# Changing a nanobody's loops against a YCII-related protein

The starting design was a 126-residue nanobody with no reliably predicted position on its target, a YCII-related domain-containing protein from Bacteroidota (possibly a single domain of it).

Target: MKQYLITGYDHTDEGALKRRMDVRPHHLDGVHELLANNNYVMGGSILDDAGKMIGSVMVLQFETEEELEAWKKGEIYITAGVWETVDVKPFRVAVSVAM

Starting nanobody: QVQLVESGGGLVQPGGSLRLSCAASGFAEGDFGLYIMGWFRQAPGQGLEAVAAISPSGSRTYYADSVKGRFTISRDNSKNTLYLQMNSLRAEDTAVYYCAALLIFSPRGLYIADYWGQGTLVTVSS

Structure prediction before any mutation:
Amino acid sequence: MKQYLITGYDHTDEGALKRRMDVRPHHLDGVHELLANNNYVMGGSILDDAGKMIGSVMVLQFETEEELEAWKKGEIYITAGVWETVDVKPFRVAVSVAM
Amino acid sequence: QVQLVESGGGLVQPGGSLRLSCAASGFAEGDFGLYIMGWFRQAPGQGLEAVAAISPSGSRTYYADSVKGRFTISRDNSKNTLYLQMNSLRAEDTAVYYCAALLIFSPRGLYIADYWGQGTLVTVSS
């Protein structure tokens, strides 16, 4: 499988956290689908110094770029405007530990 | 640390109703919402059966064929609570019912659970 590092940063307006929290359960539904299909390697929230969520990191894996693009079209943090910026890089996991 | 505690079980006549609750405690803020939540049951002398499951948002649900149309699963993430409304109960619904927090759930019986409740007994008898 090809691996991708996805980094999303939220908007910085006063409503940004609320937009994230309003749809976060739907985002997590998508994470469980990725897990079930062996497409999810790891991920989590980027926090500011006060512990507030301000972005996300995801490491995903797919057999094809078509599957990656299909994920982008359905990712609610993208479609609902939670992330202001989204960066996608080719990636390779070197070392990981079980949590 | 994390605990799941079921309640609402008991003795009921055929055709009756019960509502099960599962109260979660010990989760860090927001972590209850990470899980698919499920109800499982085990009748005397039987294996464990998945009864119902619900996605983090509540938008996707699963029901075993034996309970479709009679049971309704729901969750309230603000209260860290899972529910099972059981209507039109039958003798074959007699079992210990378990709440589970699941990382993976497949309708074909594949699941990975991080946490289980202790169970609550439901007895359906005249």

All structures and shifts in binding described here were computed, not measured. Numbering runs sequentially along each chain, without an antibody scheme. Each mutant was made from, and compared with, the working design, meaning the best nanobody so far. Residues belong to the nanobody unless assigned to the target.

## 1. Ser57→Tyr

Ser57→Tyr in CDR2 was inferior to the starting design by the score. A small hydroxyl side chain became a large aromatic one, but neither version had a dependable pose from which to read a cause.

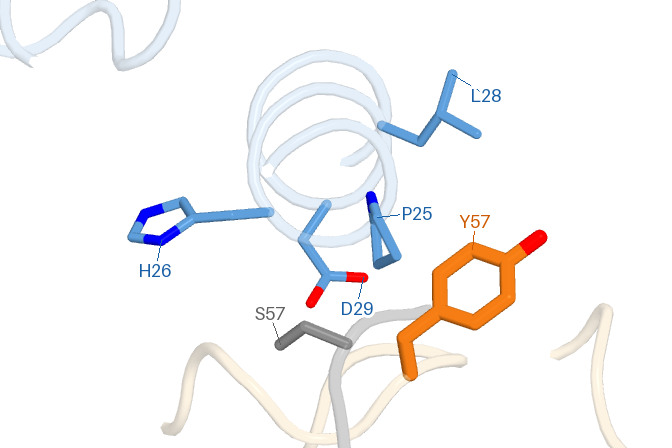
Ser57→Tyr near target Pro25, His26, Leu28 and Asp29, with the old side chain gray, the new one orange and target residues blue. Throughout, dashed lines are the polar contacts of just the one model drawn; the text follows the consensus of the predictions, so the two can differ.

## 2. Tyr35→Arg/Ser55→Thr

The pair Tyr35→Arg/Ser55→Thr scored as inferior. It put a positive charge in CDR1 and an extra methyl group in CDR2. Placement remained uncertain, and the two effects could not be separated.

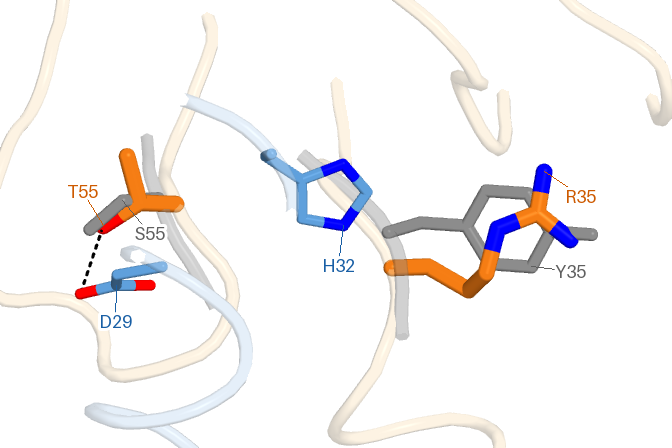
Tyr35→Arg/Ser55→Thr with target Asp29 and His32.

## 3. Ser57→Asp

An acid in CDR2, Ser57→Asp, also gave an inferior score. There were no trustworthy contacts to explain it, and the starting nanobody remained the working design.

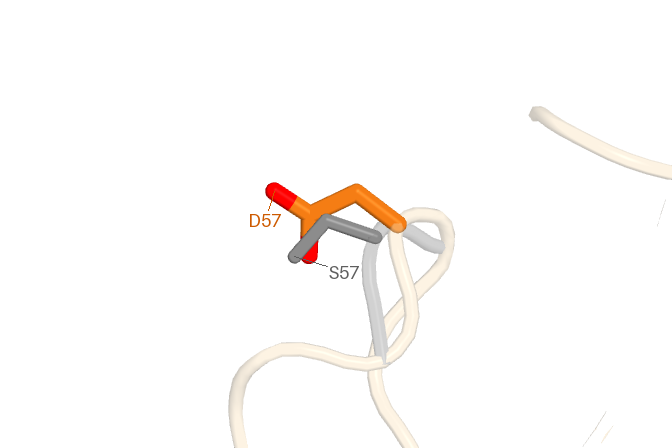
Ser57→Asp, with the old binder laid onto the new pose and no target residue near enough to draw.

## 4. Ile36→Ala/Pro56→Val

Ile36→Ala/Pro56→Val was superior by the score, and both changes were carried forward. The nanobody now had a defined pose against a helical stretch of the target. Val56 in CDR2 rested against target Pro25 and Leu28, and its backbone hydrogen-bonded to target Asp29. Ala36 in CDR1 only grazed target His32.

Proline has no backbone NH to donate, so valine plausibly enabled that bond while still supplying a compact nonpolar side chain. The smaller residue at 36 could also have helped the loops settle, however, and neither change was tested alone.

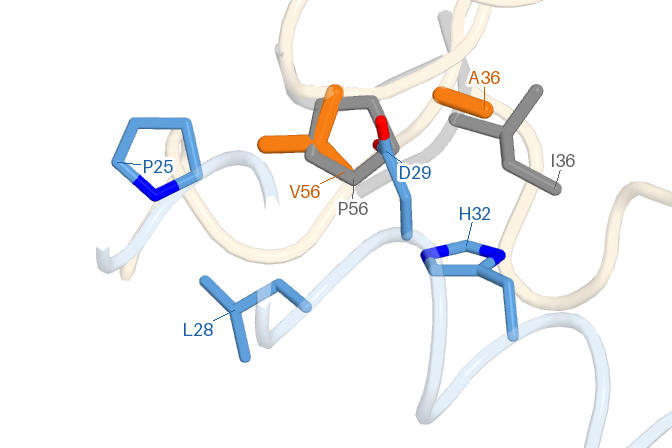
Ile36→Ala/Pro56→Val with target Pro25, Leu28, Asp29 and His32.

## 5. Val56→Trp/Ser57→Tyr

By the score, Val56→Trp/Ser57→Tyr was far inferior to the new working design. Ser57 had lain against target Pro25 and His26, bonding to target Asp29 through both backbone and side chain, right beside the Val56 contacts. With two aromatics there, the pose became uncertain, perhaps because the loop could no longer approach closely.

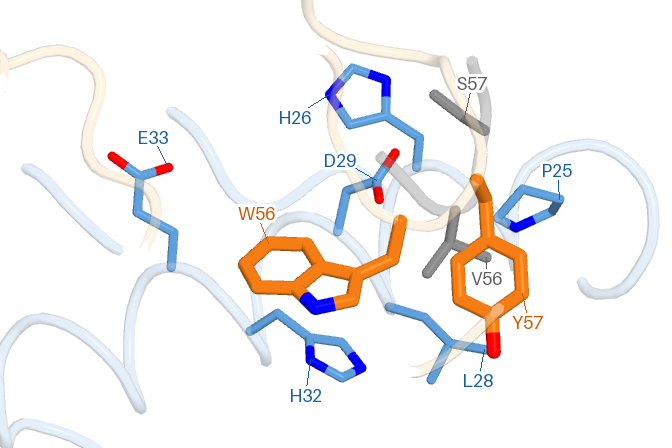
Val56→Trp/Ser57→Tyr with target residues including Pro25, His26, Leu28 and Asp29.

## 6. Ala36→Lys/Leu110→Ile

Combining Ala36→Lys/Leu110→Ile produced a greatly inferior score. Ala36 had been at the fringe of target His32, and Leu110 in CDR3 had leaned on target Ala36. The mutant could not be placed reliably. A long, charged lysine may have fitted poorly, or isoleucine's branching may have disturbed CDR3.

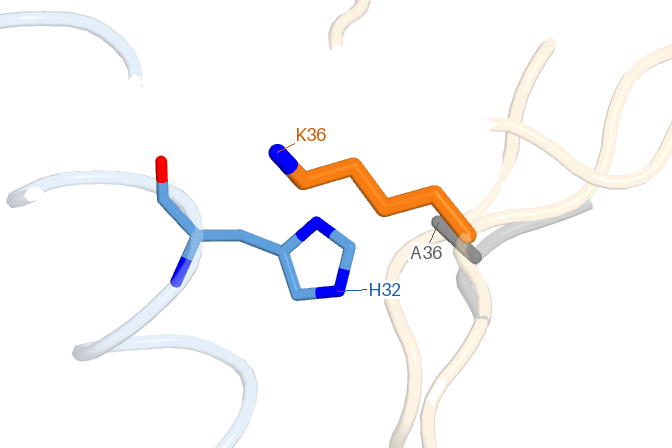
Ala36→Lys beside target His32, with the mutant laid onto the earlier pose.

## 7. Gly33→Ala/Ser55→Ile

The Gly33→Ala/Ser55→Ile mutant was far inferior by the score and lacked a clear pose. Gly33 had only brushed target Leu28, whereas Ser55 had hydrogen-bonded to target Asp29. Replacing a hydroxyl with hydrocarbon next to a carboxylate seems the likelier cost, though that change was not isolated.

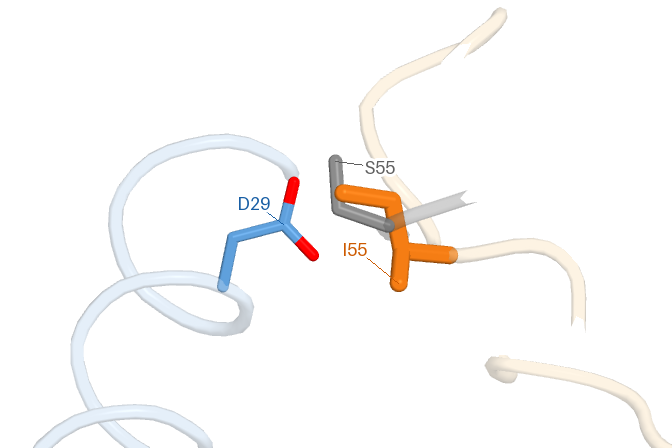
Ser55→Ile beside target Asp29.

## 8. Arg108→Lys/Leu110→Asn

In CDR3, Arg108→Lys/Leu110→Asn came out inferior on the score. Arg108 had formed a salt bridge with target Glu33 and a hydrogen bond with target Asn37, while Leu110 had covered target Ala36. Lysine keeps the charge but offers fewer hydrogen-bonding options, and asparagine is a poor partner for a methyl group. Either might explain why the pose became unreliable.

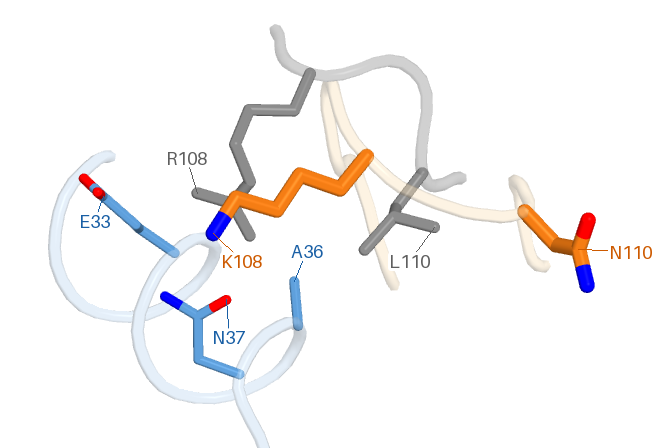
Arg108→Lys/Leu110→Asn with target Glu33, Ala36 and Asn37.

## 9. Ser57→Tyr

Ser57→Tyr alone, now in the background of mutant 4, was far inferior by the score. Serine's fit against target Pro25, His26 and Asp29 gave way to an unresolved placement. Tyrosine also has a hydroxyl, but probably holds it too far from the backbone to serve the same purpose.

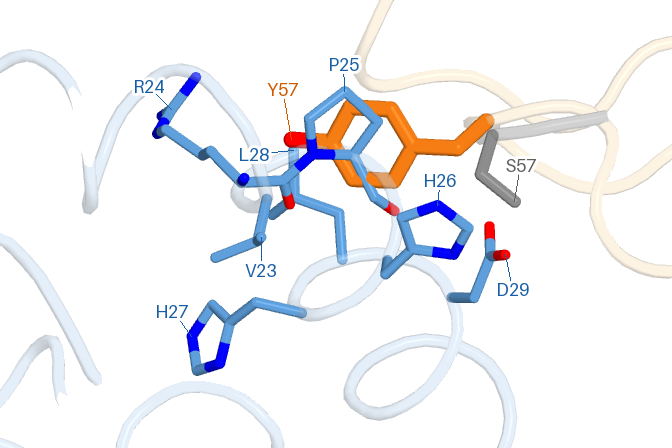
Ser57→Tyr laid onto the earlier pose, with target residues Val23 through Asp29.

## 10. Leu103→Arg

With Leu103→Arg in CDR3, the score was superior, and this mutant became the working design. Both leucine and arginine made a backbone hydrogen bond to target His32, so the contacts did not explain the gain. A positive charge might suit a patch containing target Asp29 and Glu33, but no new salt bridge appeared.

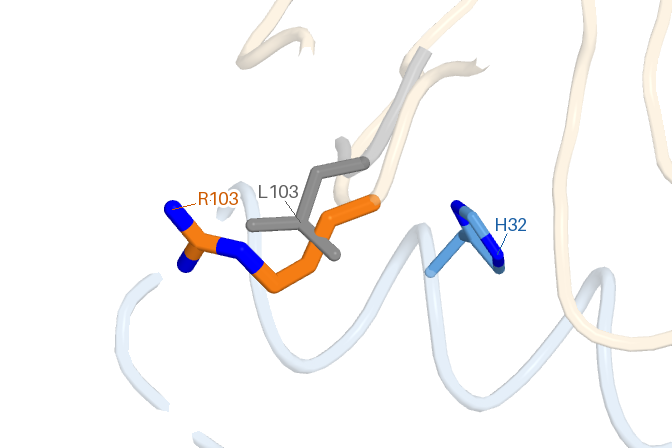
Leu103→Arg beside target His32.

## 11. Leu34→Phe/Ser57→Tyr

Leu34→Phe/Ser57→Tyr scored as far inferior. Leu34 in CDR1 had nestled against target Leu28 and made a backbone hydrogen bond to target His32, while Ser57 had held target Asp29. No dependable pose remained. Since tyrosine at 57 had already been costly alone, this revealed little about phenylalanine at 34.

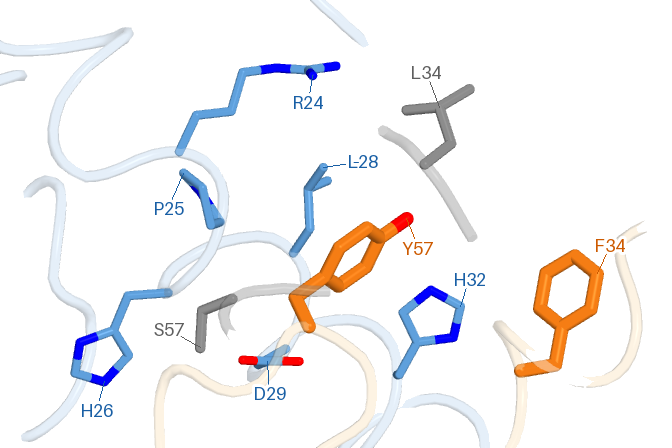
Leu34→Phe/Ser57→Tyr with target residues including Pro25, Leu28, Asp29 and His32.

## 12. Gly33→Phe

Gly33→Phe left the score essentially level and was not kept. Glycine's marginal contact with target Leu28 was replaced by phenylalanine lying against target Pro25. There was evidently room for a ring, but the new contact brought no clear gain in predicted binding.

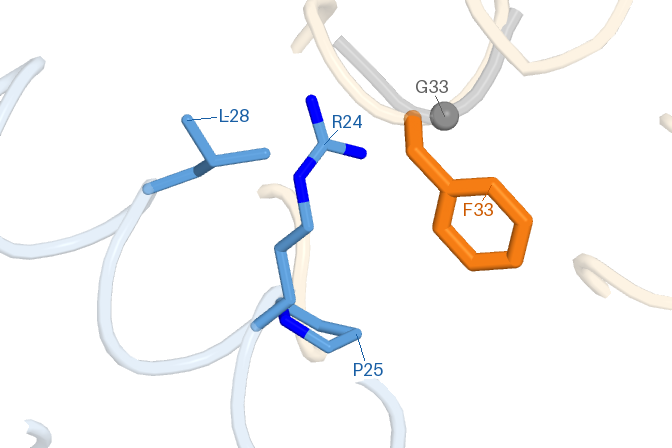
Gly33→Phe with target Arg24, Pro25 and Leu28.

## 13. Ser57→Lys/Arg60→Gly

A greatly inferior score followed Ser57→Lys/Arg60→Gly. Both original residues had engaged target Asp29, with Arg60 lying against it and hydrogen-bonding to its backbone. The mutant had no settled pose, which suggests that a lysine near this acid could not replace those specific bonds, although glycine may also have loosened CDR2.

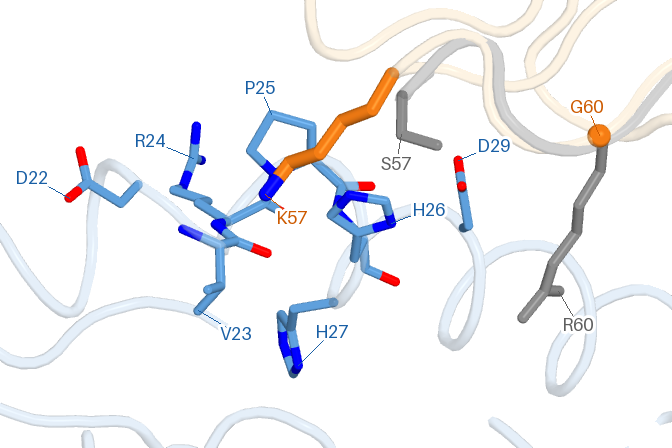
Ser57→Lys/Arg60→Gly laid onto the earlier pose, with target residues including Pro25, His26 and Asp29.

## 14. Val56→Arg

The single change Val56→Arg proved far inferior by the score. Valine had occupied the nonpolar surface of target Pro25 and Leu28, and with arginine the nanobody's position became uncertain. A long, charged side chain probably suited that surface poorly, even with target Asp29 nearby.

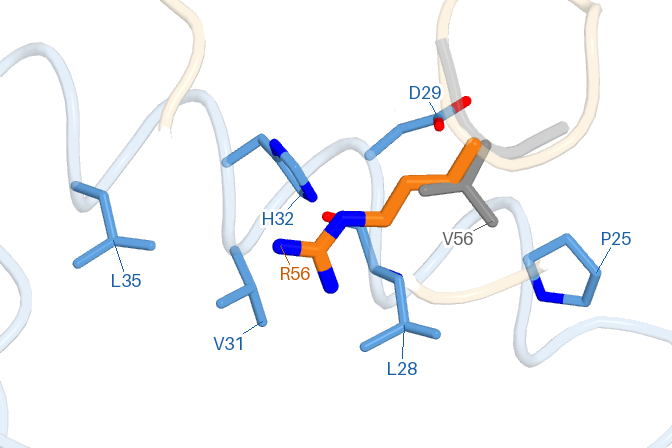
Val56→Arg laid onto the earlier pose, with target residues including Pro25, Leu28, Asp29 and His32.

## 15. Leu34→Asp/Arg108→Leu

For Leu34→Asp/Arg108→Leu, the score was far inferior, although a pose persisted. Asp34 still touched target Leu28 and gained a salt bridge to target Arg24, but lacked leucine's backbone bond to target His32. Leu108 made no consistent contact, giving up arginine's links to target Glu33 and Asn37.

Elsewhere, Arg60 gained a salt bridge to target Glu33, while Phe105 lost its backbone bond to target His32 and Ser106 its hydrogen bond to target Glu33. The new charge pairs apparently did not make up for the disrupted network.

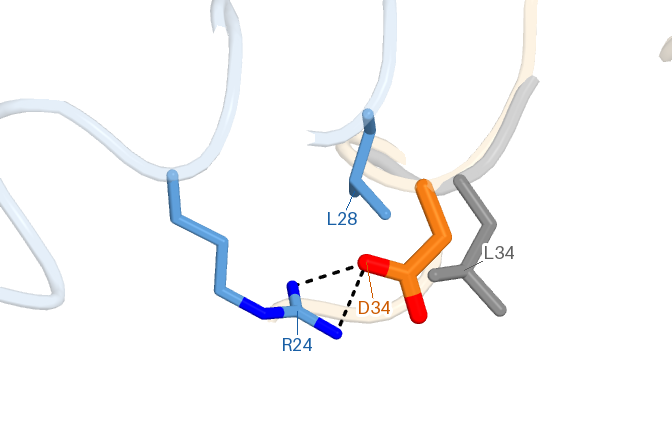
Leu34→Asp with target Arg24 and Leu28.

## 16. Ser59→Gln/Ile104→His

Ser59→Gln/Ile104→His was greatly inferior by the score. Ser59 had hydrogen-bonded to target Asp29, and Ile104 had sat on target Leu35 and Ala36. The mutant had no reliable placement. Glutamine may have been too long for the first role, or histidine too polar for the second.

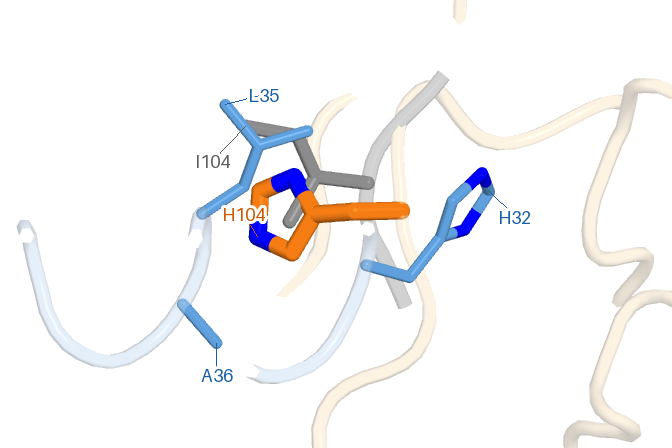
Ile104→His with target His32, Leu35 and Ala36.

## 17. Gly33→Ile/Pro107→Arg

Gly33→Ile/Pro107→Arg earned a superior score, and both changes were kept. Ile33 pressed against target Leu28, which glycine had scarcely reached. Arg107 lay along target Glu33 and made a backbone hydrogen bond to it, where proline had made only glancing contact.

Val56 also gained contact with target His32. Arg60 left target Asp29 for a salt bridge with target Glu33, and Ser106 lost its bond to that glutamate. Fuller packing and a newly available backbone NH may both have helped, but their shares are unknown.

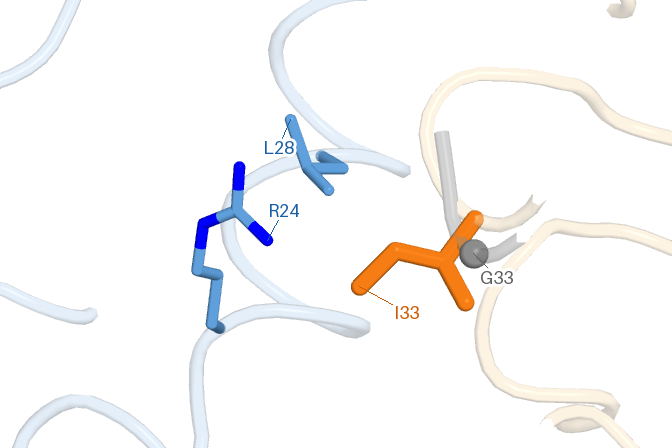
Gly33→Ile with target Arg24 and Leu28.

## The resulting design and what the target favors

Mutant 17 was the best design overall, far superior to the start by the score and with a confidently predicted interface. It carried Gly33→Ile/Ile36→Ala/Pro56→Val/Leu103→Arg/Pro107→Arg.

Final nanobody: QVQLVESGGGLVQPGGSLRLSCAASGFAEGDFILYAMGWFRQAPGQGLEAVAAISVSGSRTYYADSVKGRFTISRDNSKNTLYLQMNSLRAEDTAVYYCAALRIFSRRGLYIADYWGQGTLVTVSS

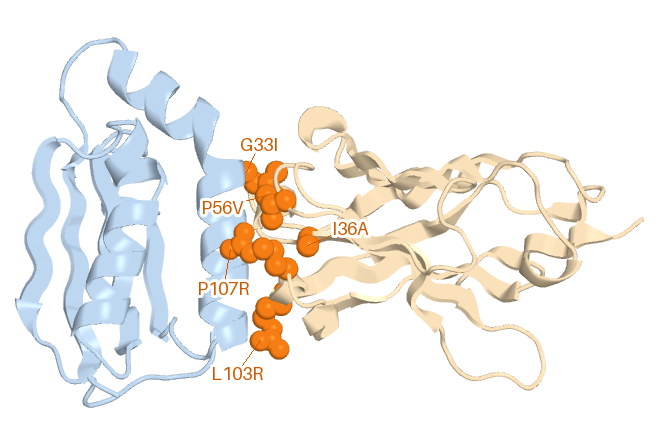
The whole final complex, with the target pale blue, the binder pale orange and side chains that differ from the start as orange spheres.

The predictions favored small hydroxyl side chains around target Asp29, supplied by Ser55, Ser57 and Ser59, with the most direct evidence for Ser57. They favored aliphatic residues on either side: Ile33, Leu34 and Val56 over the target's Pro25 and Leu28 patch, and Ile104 and Leu110 over its Leu35 and Ala36 patch. Target His32 took backbone bonds from Leu34, Arg103 and Phe105, while target Glu33 was met by Arg60 and Arg107. Both proline replacements added a backbone bond, though each came with a second change.

The predictions disfavored bulk at 57 and arginine at 56, along with paired changes that removed the serines around target Asp29 or put polar groups on the nonpolar patches. They favored added charge only where the close CDR2 fit and the backbone bonds to target His32 stayed intact.